Biochemist: The target is large subunit ribosomal protein L7A from Bacillota: MFNELKNHKVIGVKQTIKTLKGLCGDEEIIVYVADDAENSVLSSLLKVTEELNIEVQRVATMKELGELCGIDVGAAAALLFKQ

The starting antibody Fv is: VH: EVQLQQSGAELVKPGASVKLSCTASGFGIFNYYIHWVKQRPEQGLEWIGRIFLKRGSTKYDPKFQGKATITADTSSNTAYLQLSSLTSEDTAVYYCARDLNKNYWGQGTTLTVSS VL: DIVLTQSQKFMSTSVGDRVSVTCKASQNVLHALAWYQQKPGQSPKALIYSASYRQSGVPDRFTGSGSGTDFTLTISNVQSEDLAEYFCQQSQSTLTTFGGGTKLEIK

Computed backbone of the complex, before any changes:
């Protein structure tokens, strides 16, 4: 799968949270979450995105999000740096 | 209740500058993106830029670089759009909005640039 | 810049019909595509986010679909109050952009 946007990305809930808490400039980012991920898995991430007013976009499944990230496994969340 | 109240209609001459205002109530502008959007009947909606005071960030569409200046003042809870060197192409309705993809838009300010 | 093209500038329909408004992006925007409704004399109103998710209070007759570059807003059982202009908007890029709009006329 081509990744035409060439965005720098962070995959996974824990790594996304770590990246969000480390933001210090005017980085523009978007967080993707999968609808079929368990709420307990996503709850800490969604709280951080709300506190930081971070744009969250949704996809239907972890499989789809994994494919968008160019990996062979599913992903519950990902962070993309906007170009 | 969350509201964005915009300043009244403006009639200005070519070459002048104007400063439009957008006052928030029900929330503090420090914590939210405030966007400005231009609308002309034939051009639809054009994003001008946005300010996010919490991270000290202002961004513009390159088309409006040098034309538009977005500022904000937390003490008055007001965002501003300044437009310089006005021409007839600047005649439009200008909207402010919180977070764009949510339903917090101001009522719009009509700017008419006429000699 | 990511250009959003709404190929139909005007559409005419009748109450009860089903219509589809299309939006084509010049680059992959993943799911970061929203739809707005603007009724005459009003500010834009957000209808759909993340391509297919309805904003609170939006009737289920509004359905968003698509991903990547091709997106559709479908209005089933069109009502007279759906007289409006409809815009797509992408937020995948730092330079957010809007489609040119589609005006829906109700006979």
């Amino acid at each position: 799968m081509f990744n035409e946007l060439k965005n720098h990305k962070v995959i996974g809930v824990k790594q996304t949270i770590k990246t969000l808490k480390g933001l210090c400039g005017d980085e523009e980012i978007i967080v993707y979450v999968a609808d079929d991920a368990e709420n307990s898995v996503l709850s800490s991430l969604l709280k951080v995105t709300e506190e930081l007013n971070i744009e969250v976009q949704r996809v239907a499944t972890m499989k789809e999000l994994g494919e968008l990230c160019g990996i062979d496994v599913g992903a519950a969340a990902a962070l993309l740096f906007k170009q | 209740e969350v509201q964005l109240q915009q300043s009244g209609a403006e009639l200005v001459k070519p070459g002048a500058s104007v400063k439009l205002s957008c006052t928030a109530s029900g929330f503090g502008i420090f914590n939210y993106y405030i966007h400005w959007v231009k609308q002309r009947p034939e051009q639809g909606l054009e994003w001008i830029g946005r300010i996010f005071l919490k991270r000290g960030s202002t961004k513009y569409d390159p088309k409006f670089q040098g034309k538009a200046t977005i500022t904000a003042d937390t003490s008055s809870n007001t965002a501003y759009l300044q437009l310089s060197s006005l021409t007839s192409e600047d005649t439009a309705v200008y909207y402010c909005a919180r977070d764009l993809n949510k339903n917090y838009w101001g009522q719009g300010t009509t700017l008419t640039v006429s000699s | 810049d990511i250009v959003l093209t709404q190929s139909q500038k005007f559409m005419s329909t009748s109450v009860g019909d089903r219509v589809s408004v299309t939006c084509k992006a010049s680059q992959n925007v993943l799911h970061a595509l929203a739809w707005y409704q603007q009724k005459p004399g009003q500010s834009p109103k957000a209808l759909i986010y993340s391509a297919s998710y309805r904003q609170s209070g939006v009737p289920d007759r509004f359905t968003g679909s698509g991903s990547g570059t091709d997106f559709t807003l479908t209005i089933s059982n069109v009502q007279s109050e759906d007289l409006a202009e409809y815009f797509c908007q992408q937020s995948q890029s730092t330079l957010t952009t809007f489609g040119g709009g589609t005006k829906l006329e109700i006979k």

Where do they meet?

Structural biologist: Every structure and binding effect here is computed, not measured. Numbering runs sequentially along each chain. VL covers the target's strand residues Y32 and Q57 to V59, reaching E64 and the C-terminus. VH meets target loops around E28 and N53.

Biochemist: The starting design is our reference. What about S to Y at both VL positions 91 and 93?

Structural biologist: VL S91 hydrogen-bonds to target E55, Q57 and K82, while VL S93 grazes K82 and Q83. The mutant comes out far behind in the prediction, with no reliable pose. Tyrosine may be too bulky for the polar niche at 91, though either change could be responsible.

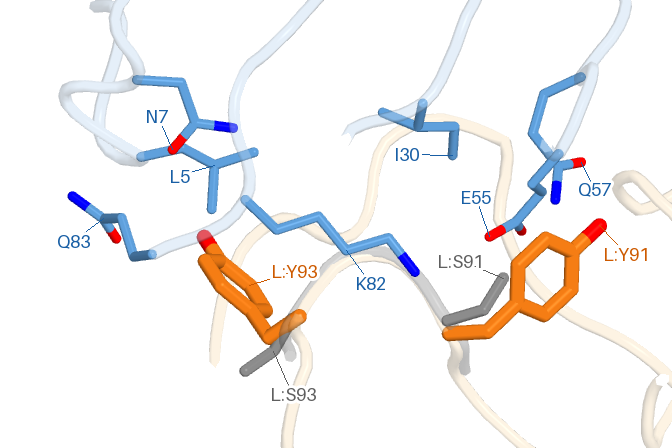
Both VL tyrosines overlaid on the reference pose near target E55, Q57 and K82, with old side chains gray, new ones orange and target residues blue. The close-ups each come from a single predicted structure, whose polar contacts are dashed; the text goes by what most predictions agree on, which may be fewer bonds.

Biochemist: And N to G at VL position 28?

Structural biologist: VL N28 has no steady target contact. The prediction is about level, so the reference stays. Glycine makes no lasting contact either. VH K54 and R55 lose their bonds to the target, which suggests those matter little.

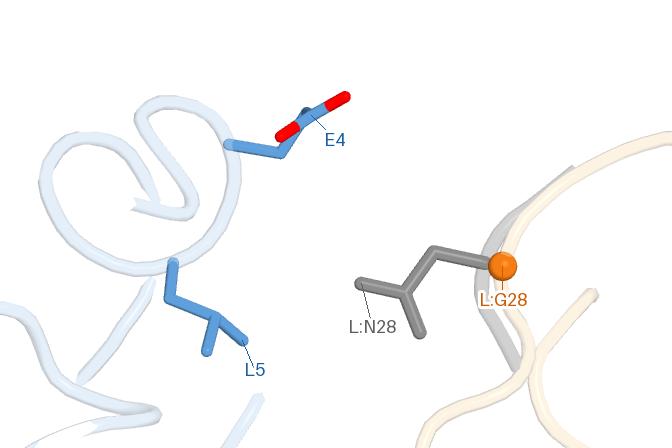
N to G at VL position 28, with target E4 and L5.

Biochemist: F to Y at VH position 52, with Q to A at VL position 92?

Structural biologist: VH F52 brushes target L52 and N53, and VL Q92 hydrogen-bonds to target Y32. This mutant is less likely to bind, by the model. The tyrosine only skims target L52, the alanine only I30 and K82, and VH R55 loses its salt bridge to E27. Losing the glutamine's bond may contribute.

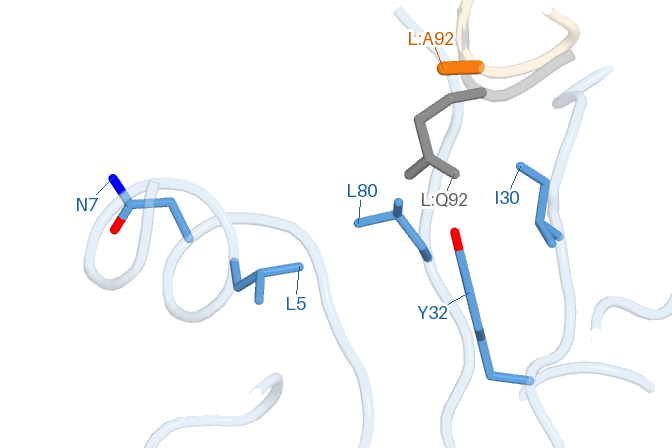
Q to A at VL position 92, near target I30 and Y32.

Biochemist: What does Q to Y at VL position 92 do alone?

Structural biologist: It replaces that same partner of target Y32, and the prediction puts it far behind. The tyrosine rests against target L80, while VL L30, H31 and A32 lose their packing on Y32, V59 and Q57. The ring probably pushes that neighboring loop out of place.

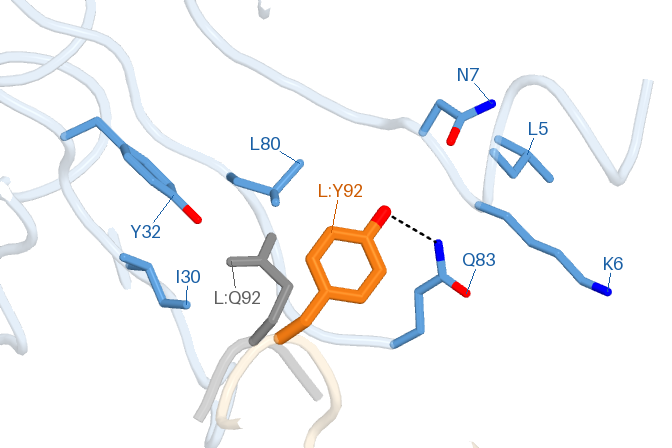
Q to Y at VL position 92, near target Y32 and L80.

Biochemist: How about Y to R at VH position 33?

Structural biologist: VH Y33 makes only glancing contact with target N53. The mutant comes out ahead in the prediction and becomes the reference. Arginine hydrogen-bonds to the backbone of N53, and VH S57 now packs against target D26. A long, flexible donor plausibly reaches where the ring cannot, and its charge suits this acidic region.

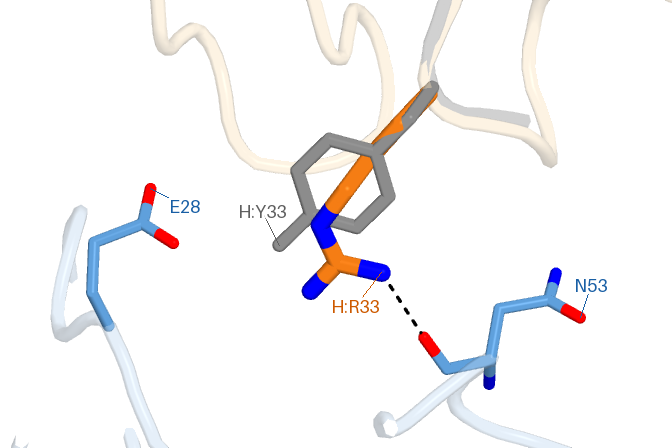
Y to R at VH position 33, with target E28 and N53.

Biochemist: In VL, L to M at position 30 with Q to Y at position 92?

Structural biologist: Both old residues touch target Y32, leucine by packing and glutamine by a hydrogen bond. By the model, binding is much less likely. Methionine packs on target F2 instead, and tyrosine only grazes I30, Y32 and K82. VL S50 gains packing on Q57, but the hold on Y32 seems weakened.

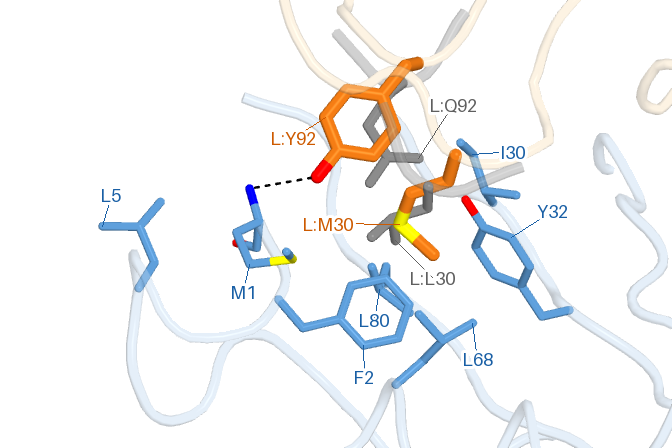
L to M at VL position 30 and Q to Y at 92, near target F2, Y32 and L80.

Biochemist: R to K at VH position 50, with Q to N at VL position 92?

Structural biologist: VH R50 forms a salt bridge with target E28, and VL Q92 bonds to target Y32. The pair is ahead in the prediction, so both changes enter the reference. Lysine keeps the bridge, despite lying near target K82, and asparagine pairs backbone to backbone with Q83. VL L30 adds packing on L68, and VL Y53 bonds to the backbone of V59 and A60, though VH K59 loses a bridge to D26. Shorter side chains may let the Fv settle closer, but neither earns the credit alone.

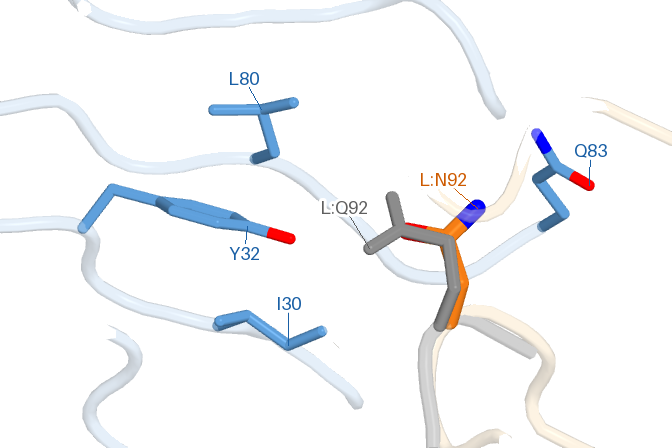
Q to N at VL position 92, near target Y32 and Q83.

Biochemist: What happens with S to L at VL position 50?

Structural biologist: VL S50 hydrogen-bonds to target Q57 and the backbone of R58, and packs against R58. Leucine falls far behind in the prediction, and no dependable pose emerges. It lacks the hydroxyl and probably crowds the strand.

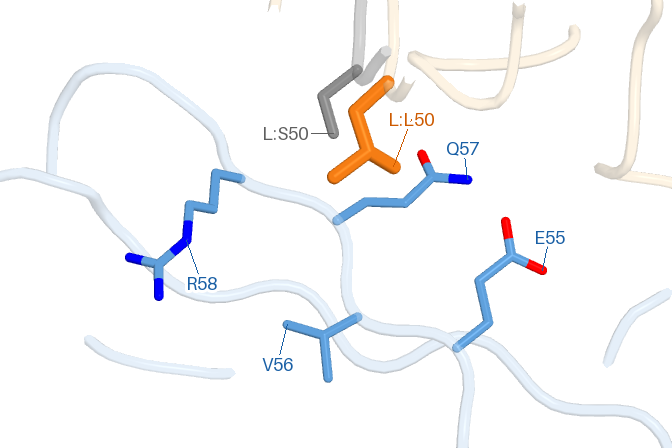
S to L at VL position 50, beside target Q57 and R58.

Biochemist: In VL, L to W at position 30 and N to T at position 92?

Structural biologist: VL L30 lies against target Y32 and L68, and VL N92 has its backbone bond to Q83. The model rates this mutant far less likely to bind and cannot place it confidently. Tryptophan could overfill the leucine's space, or branched threonine could disturb its loop.

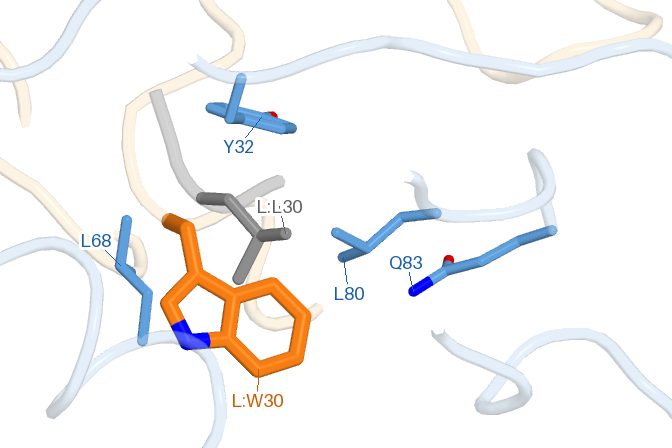
L to W at VL position 30, overlaid on the reference pose near target Y32 and L68.

Biochemist: H to Y at VL position 31, with S to N at VL position 50?

Structural biologist: VL H31 packs on target V59 and hydrogen-bonds to E64, while VL S50 holds Q57 and R58. Together the changes land far behind in the prediction. Tyrosine keeps the histidine's contacts, but asparagine loses the bonds to Q57. VL A32 also leaves Q57, and VL L30 trades L68 for F2. I suspect the asparagine: even a polar replacement may be too large.

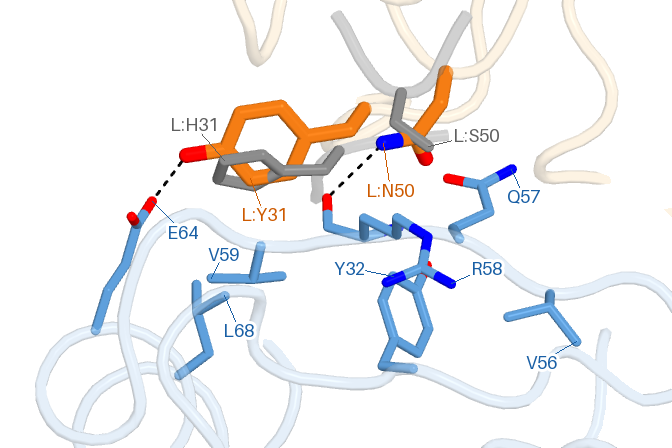
H to Y at VL position 31 and S to N at 50, near target Q57, R58, V59 and E64.

Biochemist: K to N at VH position 59, with S to M at VL position 50?

Structural biologist: VH K59 only brushes target E28, whereas VL S50 is bonded to the strand. Binding becomes much less likely, by the model, with no trustworthy pose. Losing the serine is the likelier cause, given the leucine result.

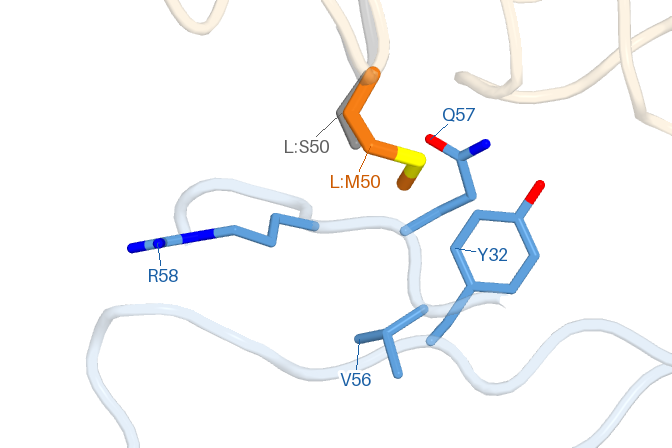
S to M at VL position 50, overlaid on the reference pose near target Q57 and R58.

Biochemist: N to H at VH position 31, with S to W at VL position 50?

Structural biologist: VH N31 makes a backbone hydrogen bond to target N53, and VL S50 grips Q57 and R58. This mutant trails far behind in the prediction and has no convincing pose. Tryptophan probably cannot fit, and the histidine's effect stays unknown.

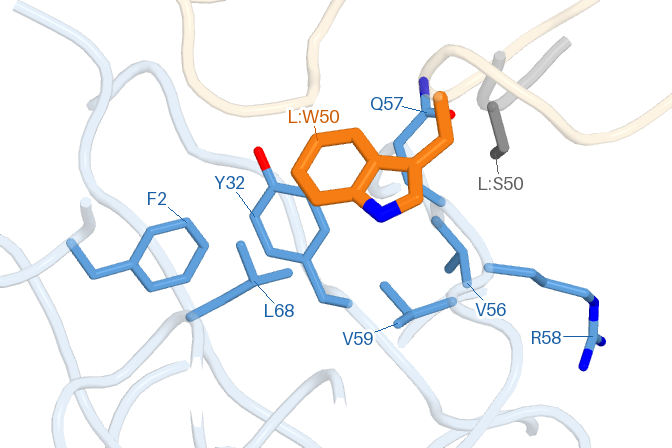
S to W at VL position 50, near target Q57, R58 and V59.

Biochemist: R to E at VH position 55, with S to R at VL position 93?

Structural biologist: Both make light contact, VH R55 around target G25 and D26, and VL S93 with K82 and Q83. The model makes binding far less likely. The new arginine bonds to and packs on target Q83, but VL N92 loses its backbone bond there. The glutamate skims target C24 to D26, where negative charge may be repelled.

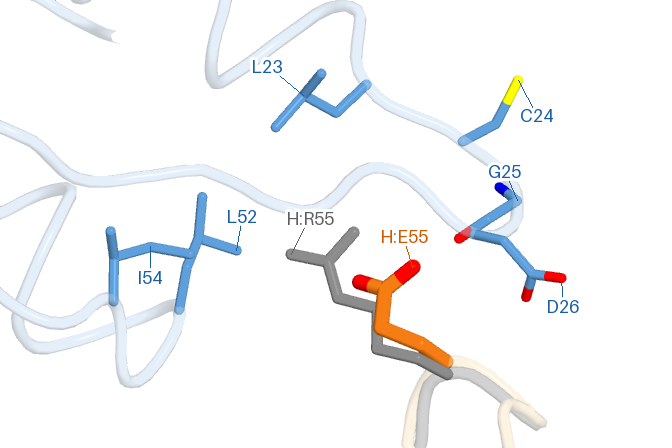
R to E at VH position 55, near target C24, G25 and D26.

Biochemist: In VL, Y to K at position 53 and N to P at position 92?

Structural biologist: VL Y53 packs on target D35 and R58 and bonds to D35, V59 and A60, while VL N92 pairs with Q83. The prediction leaves the mutant far behind, without a reliable pose. Lysine gives up the ring and proline has no backbone NH, so either could be costly.

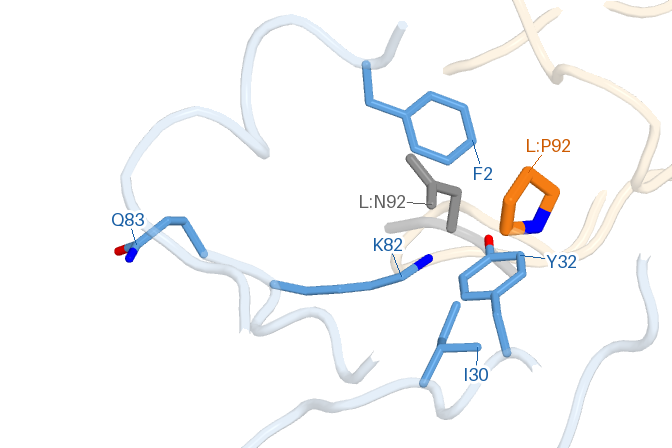
N to P at VL position 92, near target K82 and Q83.

Biochemist: In VL, L to V at position 30 and S to Y at position 50?

Structural biologist: VL L30 covers target Y32 and L68, and VL S50 holds Q57 and R58. This pair is much less likely to bind, by the model, and its placement is uncertain. Valine may fall short of its partners, and tyrosine probably crowds the strand.

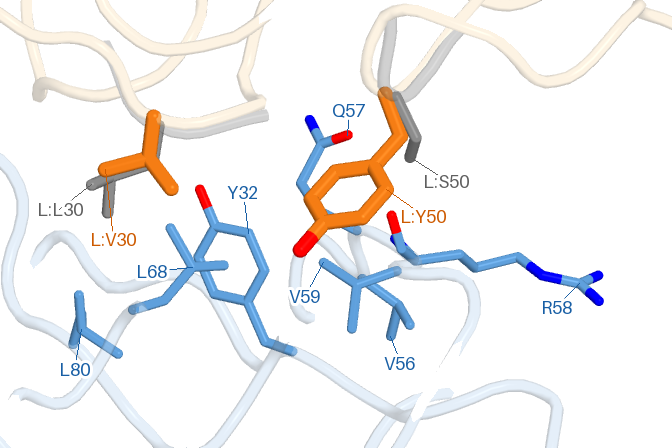
L to V at VL position 30 and S to Y at 50, overlaid on the reference pose near target Y32, Q57 and R58.

Biochemist: D to L at VH position 99, with H to Y at VL position 31?

Structural biologist: VH D99 grazes target N53, and VL H31 contacts V59 and E64. The mutant comes out ahead in the prediction and is the new reference. Tyrosine keeps both contacts and adds packing on target Y32, while leucine has no steady target contact. VH R33 trades its N53 bond for a salt bridge with E28, VH Y32 bonds to N53, and VH S57 leaves D26. Removing the aspartate may free the arginine, and the larger ring may fill space, but the effects aren't separated.

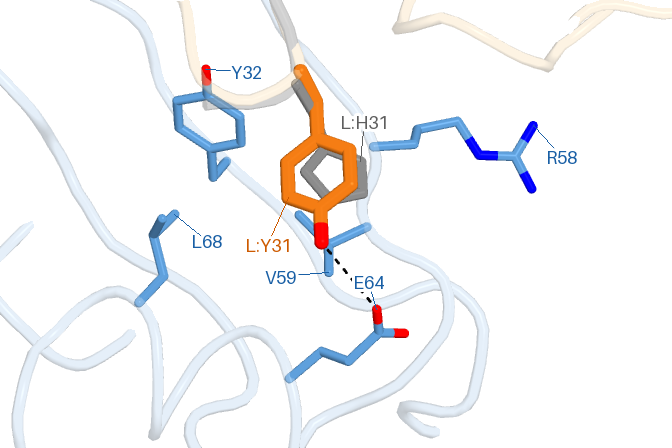
H to Y at VL position 31, near target Y32, V59 and E64.

Biochemist: N to I at VH position 101, with Y to D at VL position 53?

Structural biologist: VH N101 hydrogen-bonds to the backbone of target I54 and V56, and VL Y53 contacts D35 and R58. By the model, the mutant is far less likely to bind, and no credible pose appears. Isoleucine's side chain cannot hydrogen-bond, and aspartate would face acidic D35, so both are plausible causes.

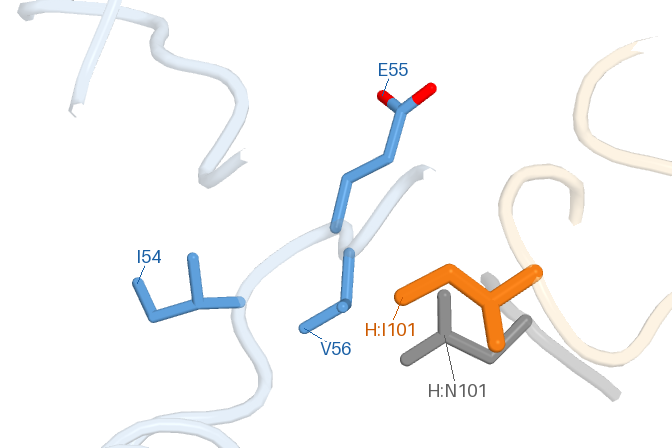
N to I at VH position 101, overlaid on the reference pose near target I54 and V56.

Biochemist: Which design is best overall?

Structural biologist: The one with Y to R at 33, R to K at 50 and D to L at 99 in VH, plus H to Y at 31 and Q to N at 92 in VL. It is far ahead of the start in the prediction, with a confidently modelled interface: VH: EVQLQQSGAELVKPGASVKLSCTASGFGIFNYRIHWVKQRPEQGLEWIGKIFLKRGSTKYDPKFQGKATITADTSSNTAYLQLSSLTSEDTAVYYCARLLNKNYWGQGTTLTVSS VL: DIVLTQSQKFMSTSVGDRVSVTCKASQNVLYALAWYQQKPGQSPKALIYSASYRQSGVPDRFTGSGSGTDFTLTISNVQSEDLAEYFCQQSNSTLTTFGGGTKLEIK

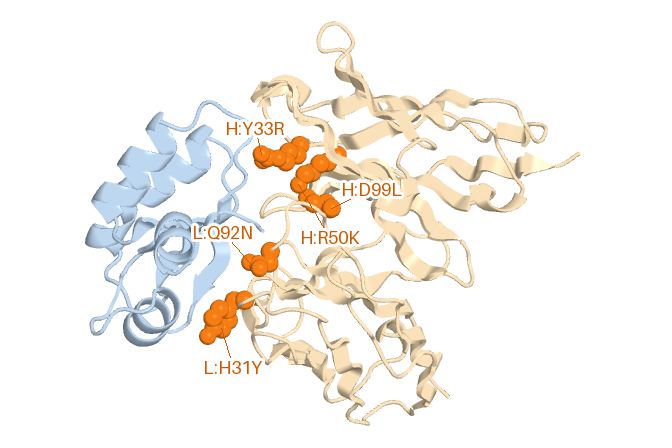
The whole final complex, with the target pale blue, the binder pale orange and changed side chains as orange spheres.

Biochemist: So what does this target want?

Structural biologist: The predictions favor small polar residues against its E55 to R58 stretch: serine at VL 50 and 91, and asparagine at VH 101. They favor leucine at VL 30 and tyrosine at VL 31 over target Y32, V59 and L68, tyrosine at VL 53 by D35 and R58, and compact asparagine at VL 92 beside Q83. Target E28 suits positive side chains at VH 33 and 50.

They most clearly disfavor enlarging VL 50 or putting tyrosine at VL 92. Bulk at VL 91 and negative charge near target D26 or D35 also look risky, though that evidence comes only from paired changes.